Researcher: The target is the toxin component of a toxin-antitoxin system. Its site spans a helical face, a neighbouring strand and nearby loops.

Target: MTYRVDLAFRVEESLANLPGKGQQEIFETIAAALVRPDSWPPPGGRHGAFYWGPRSWVAFAAYLDGIEVYDMGWAG

Starting minibinder: SRSPVERAPANGFSLGQAKRLRDFFRRALEEAEDDPEAREAVISLGMAIMRFLFGGFESDEETLEEVREFLRD

Folding the sequences together gives this model.
């Protein structure tokens, strides 16, 4: 089974408005979640889990073949 | 011609920050080395990041090669 990760357009748009440090911290938060697959949200759309960094969070939607990051926040 | 790795990143993201992100991704791949699904997900994230930071890639195969080159350095 191939498992994909996609960034929603809204997330890419939000990232473009962050300074590079914010972009870096968001990407690190996503990657930290991905190396823990037993913590991924169950499939079923945008009712997924939030994953937290020191000043950041991301929201995942799960599908049978992947995860979509559909929202994020950075407090820096 | 310049390689994509040597291109300037998107606004607000320096080349030095991109190299730090590379090091973080190397560690994530090492942490997931015994879990092919997690490794594939991390690589897929890398492809999305490369498209966001550098743009201009025409195919998934081209983007994946850029992720591999990024991680190789």
């Amino acid at each position: 089974m191939t498992y994909r990760v996609d960034l929603a357009f809204r997330v890419e748009e939000s990232l473009a408005n962050l300074p590079g440090k914010g972009q870096q911290e968001i990407f690190e938060t996503i990657a930290a979640a991905l190396v823990r697959p037993d913590s991924w949200p169950p499939p079923g759309g945008r009712h997924g889990a939030f994953y937290w960094g020191p000043r950041s969070w991301v929201a995942f939607a799960a599908y049978l073949d992947g995860i979509e990051v559909y929202d994020m926040g950075w407090a820096g | 011609s310049r390689s994509p790795v040597e291109r300037a990143p998107a606004n607000g993201f320096s080349l030095g920050q991109a190299k730090r992100l590379r090091d973080f991704f190397r560690r994530a791949l090492e942490e997931a080395e015994d879990d092919p699904e997690a490794r594939e997900a991390v690589i897929s994230l890398g492809m999305a990041i490369m498209r966001f930071l550098f743009g201009g890639f025409e195919s998934d195969e081209e983007t994946l090669e850029e992720v591999r080159e990024f991680l190789r350095d």

Modeller: Every structure and outcome here is predicted, and none is measured.

Researcher: Does the binder mutation F13N reduce binding?

Modeller: No, predicted binding holds. Phe13, in a loop, rests against target Gly20, Gln23, Gln24 and Phe27. Asparagine makes no lasting contact, so that packing seems dispensable. With nothing gained, Phe13 stays.

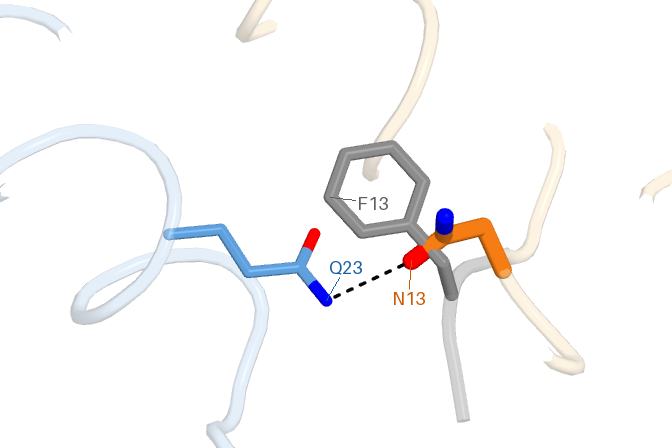
F13N near target Gln23, with the old binder overlaid on the new pose: old side chain gray, new orange, target residues blue. The close-ups each come from a single predicted structure, whose polar contacts are dashed; the discussion ignores those that don't recur across predictions.

Researcher: Would E31K outcompete the starting design?

Modeller: No, it is predicted to lose. Glu31 in binder helix 2 lies against target Val35, and the lysine variant cannot be placed reliably. The charge reversal may be responsible.

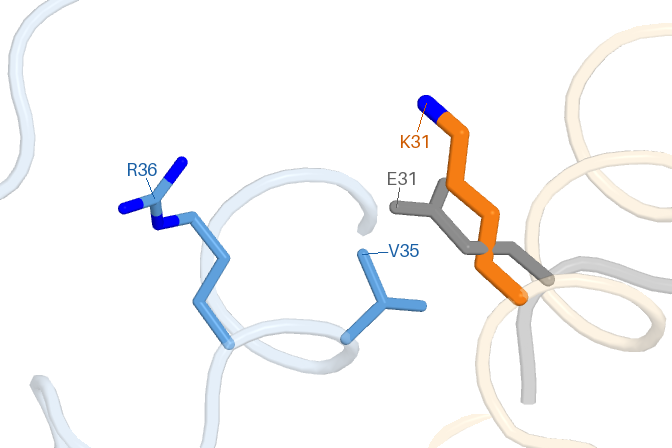
E31K beside target Val35 and Arg36.

Researcher: If the E37R variant were made, would it lose grip?

Modeller: No, its modelled grip tightens, and E37R is kept. Both side chains reach from binder helix 3 to target Trp40, but positively charged arginine may suit the aromatic ring better.

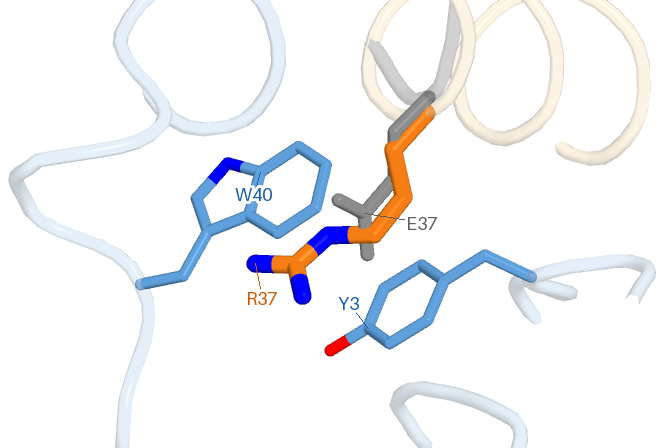
E37R with target Tyr3 and Trp40.

Researcher: Does reverting with R37E, together with L45F, reduce binding?

Modeller: Yes, predicted binding drops sharply, with no dependable pose. Binder Leu45 nestles among target Val5, Ile30, Ala31 and Leu34. Phenylalanine may overfill that hydrophobic patch, though losing the arginine probably costs something too.

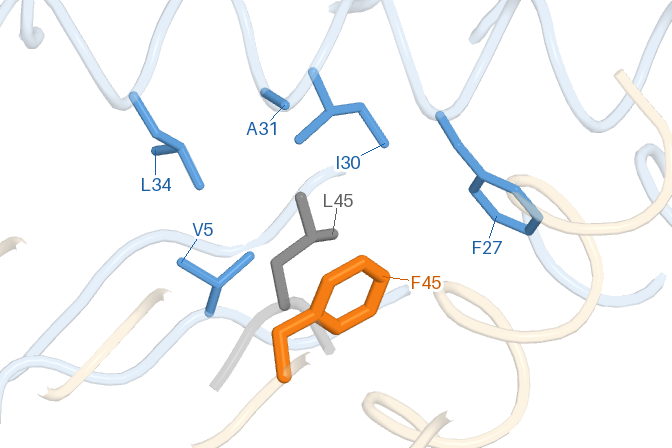
L45F overlaid on the earlier pose, among target Val5, Phe27, Ile30, Ala31 and Leu34.

Researcher: Would A48S outcompete the best design so far?

Modeller: Yes, it is predicted to, and it carries forward. Serine keeps this helix 3 position against target Leu7 and hydrogen-bonds to the backbone of target Val5, plausibly satisfying an exposed strand edge. The gain comes despite binder Arg51 approaching the like-charged target Arg4.

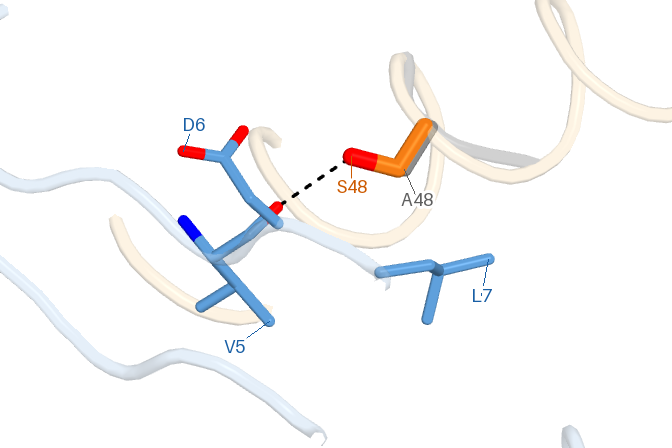
A48S beside target Val5, Asp6 and Leu7.

Researcher: Would an M47F variant lose grip?

Modeller: Yes, its modelled grip loosens greatly. Neither residue at this helix 3 position steadily touches the target, but binder Asp60 loses its salt bridge to target Arg4. The ring may disturb the binder's own packing.

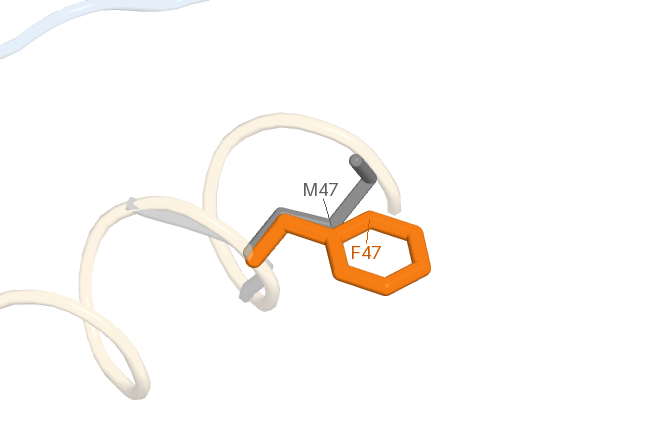
M47F, with no target residue close enough to draw.

Researcher: Does L53S reduce binding?

Modeller: Yes, predicted binding falls. Leu53 in helix 3 only grazes target Gln23, and serine has no steady contact. Although binder Ala41 now meets target Tyr3, removing a hydrophobic side chain may leave the helix less well supported.

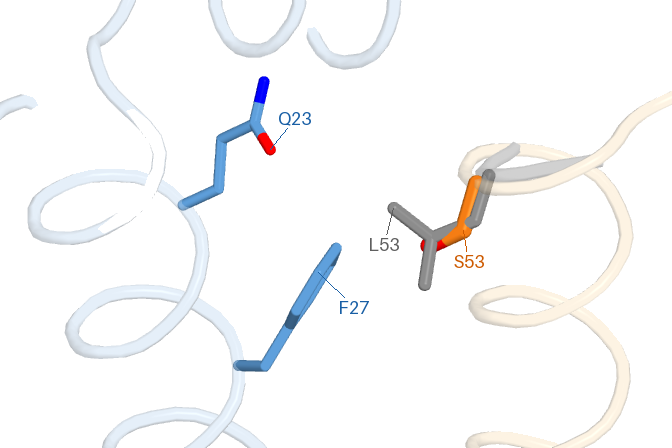
L53S near target Gln23 and Phe27.

Researcher: Would L15K with D35N outcompete the best design so far?

Modeller: No, the pair is expected to lose. Binder position 15 in helix 2 stays off the target, and loop position 35 brushes target Pro37 either way. The contacts do not explain the loss.

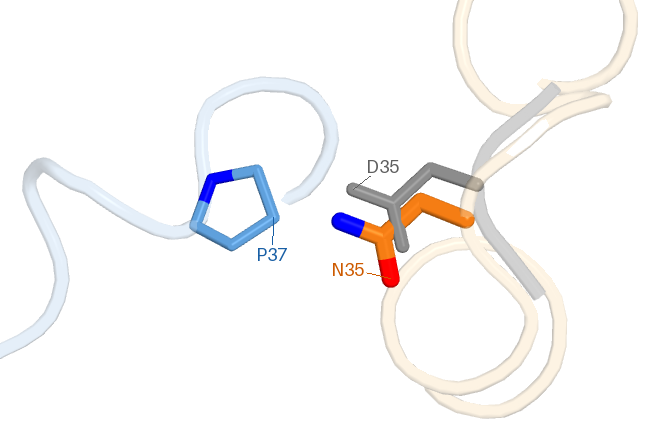
D35N beside target Pro37.

Researcher: If A41L were made, would it lose grip?

Modeller: Yes, its predicted grip is far looser. Ala41 in helix 3 fits against target Leu34 and Trp40, and leucine also reaches target Tyr3, Arg4 and Val5. Binder Gln17 gains target Gln24, but binder Ala38 leaves target Pro37. Despite the added contacts, the bulk may wedge the surfaces apart.

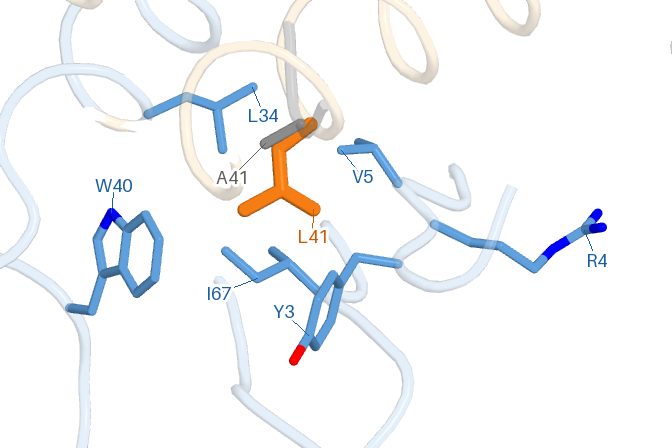
A41L among target Tyr3, Arg4, Val5, Leu34, Trp40 and Ile67.

Researcher: Do A28L and A38L together reduce binding?

Modeller: Yes, the predicted loss is large, and the pose becomes uncertain. Binder Ala28 skims target Ala31 and Val35, while binder Ala38 sits against target Val35 and Pro37. Either leucine could crowd this close approach.

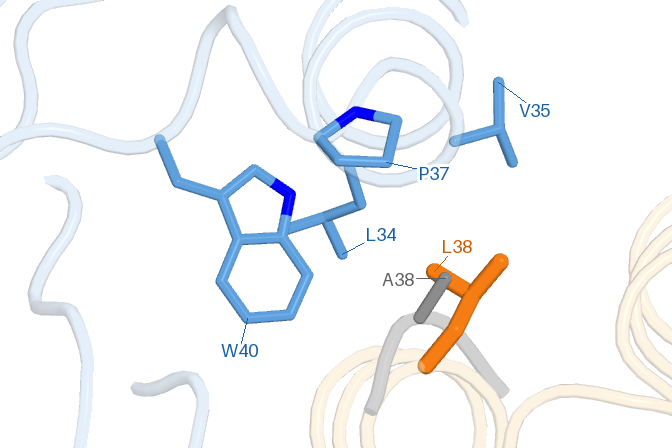
A38L with target Leu34, Val35, Pro37 and Trp40.

Researcher: Would E40I outcompete the best design so far?

Modeller: No, it is predicted to lose. Glu40 in helix 3 hydrogen-bonds to the backbone of target Tyr3, whereas isoleucine can only lean on that residue. Binder Ser44 switches its backbone bond from target Val5 to Tyr3, and binder Ser48 leaves target Leu7, suggesting slippage along the strand.

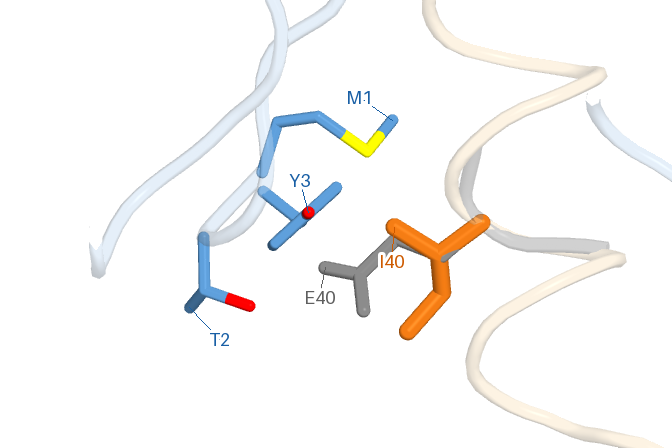
E40I beside target Met1, Thr2 and Tyr3.

Researcher: Would a variant with F24K and D60P lose grip?

Modeller: Yes, its modelled grip weakens severely, with no trustworthy placement. Binder Phe24 covers target Glu28 and Ala31, and Asp60 in binder helix 4 pairs with target Arg4. Lost aromatic packing, a lost salt bridge or proline distorting the helix could each contribute.

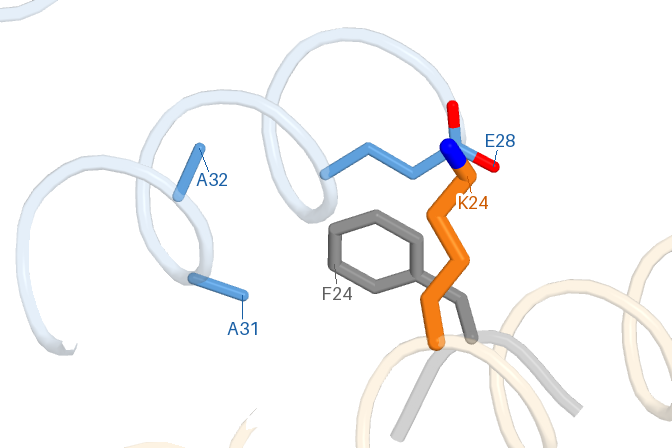
F24K near target Glu28, Ala31 and Ala32.

Researcher: Does G46L reduce binding?

Modeller: No, it increases predicted binding and is kept. Neither residue has a steady target contact, but binder Phe25 now meets target Ala31. Replacing flexible glycine may stabilize helix 3 or fill space within the binder.

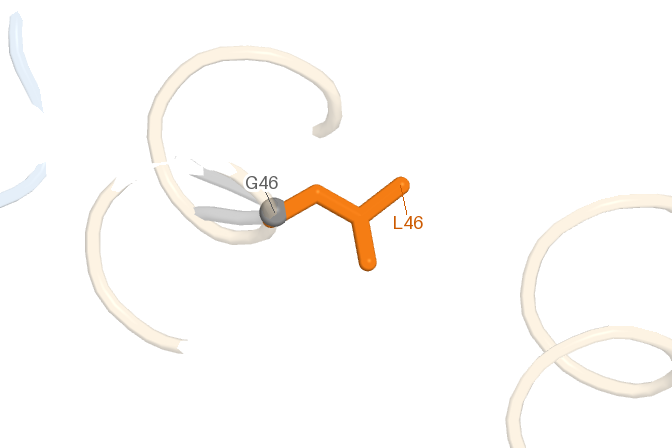
G46L, with no target residue close enough to draw.

Researcher: Would E40D outcompete the best design so far?

Modeller: Plausibly not; they are predicted to be evenly matched, so Glu40 stays. The shorter aspartate scarcely reaches target Thr2 and Tyr3, giving up glutamate's bonds to their backbone. Given isoleucine's result, polarity or charge may matter more than those bonds.

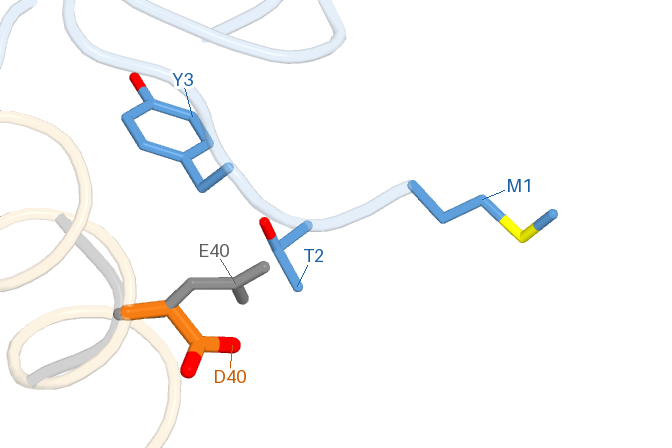
E40D beside target Met1, Thr2 and Tyr3.

Researcher: Would L15K alone loosen the grip?

Modeller: No, the computed grip stays about the same, and Leu15 remains. Neither side chain engages the target, though binder Ala38 gains contact with target Val35. This hints that D35N drove the earlier pair's loss, although the binder has since changed.

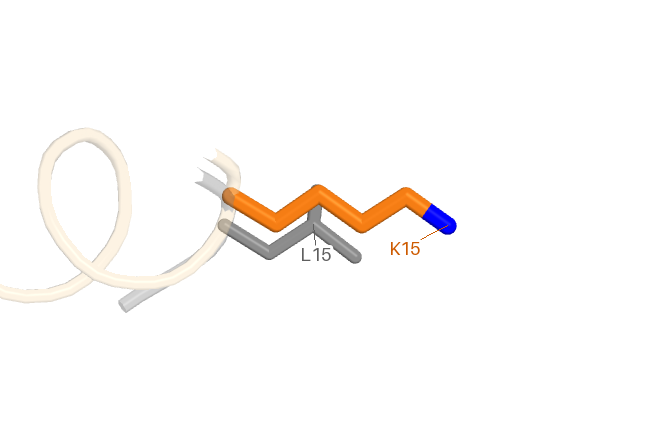
L15K, with no target residue close enough to draw.

Researcher: Does A28Y reduce binding?

Modeller: Yes, predicted binding declines. Ala28 in helix 2 just brushes target Val35, while tyrosine presses on target Ala31, Ala32 and Val35. As with the paired leucines, space may be too tight for a large residue.

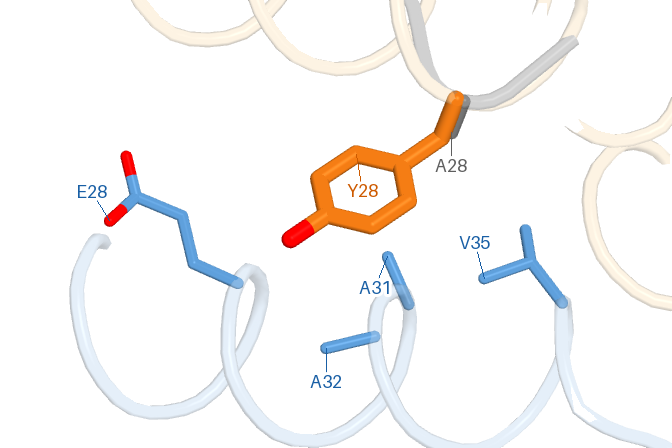
A28Y with target Glu28, Ala31, Ala32 and Val35.

Researcher: Would A8F with R20H outcompete the best design so far?

Modeller: Yes, by a wide predicted margin, and both are kept. Arg20 in helix 2 rests on target Gln24, whereas histidine hydrogen-bonds to target Gln24 and Glu28. Binder Leu21 also gains target Glu28, while binder Gln17 leaves target Gly20. The new bonds are a plausible cause, but A8F in helix 1 may contribute without touching the target.

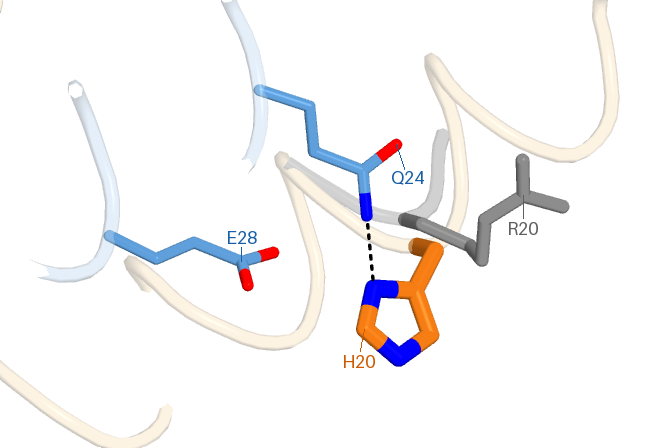
R20H beside target Gln24 and Glu28.

Researcher: If Q17M were made, would it lose grip?

Modeller: Yes, its modelled grip loosens. Gln17 in helix 2 lightly touches target Lys21 and Gln24, and methionine settles onto target Gly20 and Lys21. However, binder His20 loses its bond to target Gln24, and binder Leu21 parts from target Glu28, apparently a poor trade.

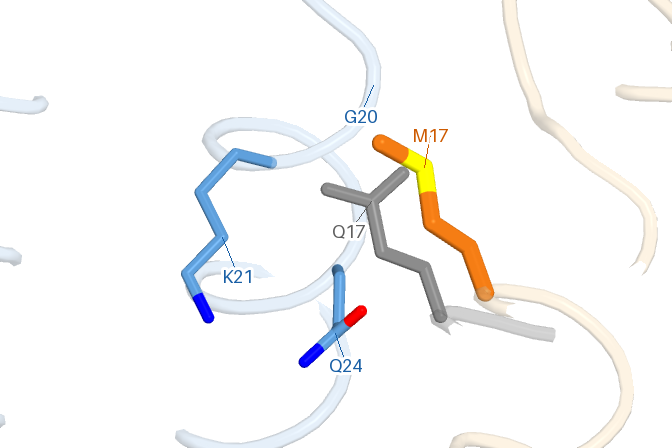
Q17M near target Gly20, Lys21 and Gln24.

Researcher: Which design is best overall?

Modeller: The one carrying A8F, R20H, E37R, G46L and A48S. It is predicted to bind far better than the start, with a confidently modelled interface.

Its sequence: SRSPVERFPANGFSLGQAKHLRDFFRRALEEAEDDPRAREAVISLLMSIMRFLFGGFESDEETLEEVREFLRD

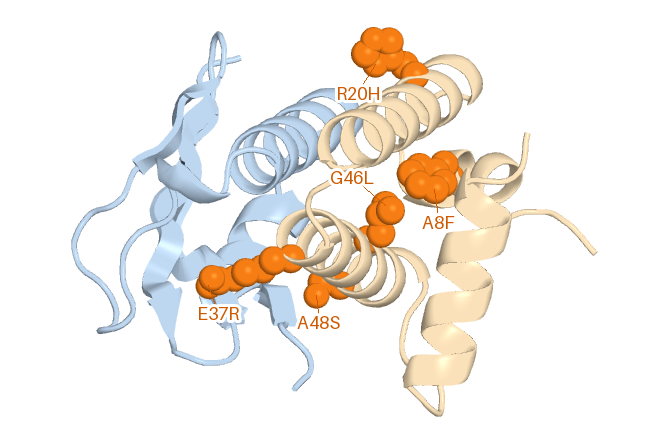
The final complex, with the target pale blue, the binder pale orange and side chains changed from the start as orange spheres.

Researcher: What does this target want from a binder?

Modeller: The predictions favor a hydrophobic centre, with binder Leu21, Phe24, Phe25, Leu45, Ile49 and Phe52 covering the helical face around target Phe27 and Ala31, though none is mutated alone. Around it they favor polar partners: binder Ser44 and Ser48 at the backbone of target Val5, an acidic residue at binder position 40, and binder His20 at target Gln24 and Glu28. Binder Arg37 suits target Trp40, and binder Asp60 pairs with target Arg4. Away from direct contact, leucine is favored over glycine at binder position 46.

They argue against bulk at binder positions 28 and 41, and possibly 38 and 45, and against E31K, E40I, M47F, L53S and Q17M. Extra contact seems a poor bargain when it displaces existing packing or hydrogen bonds.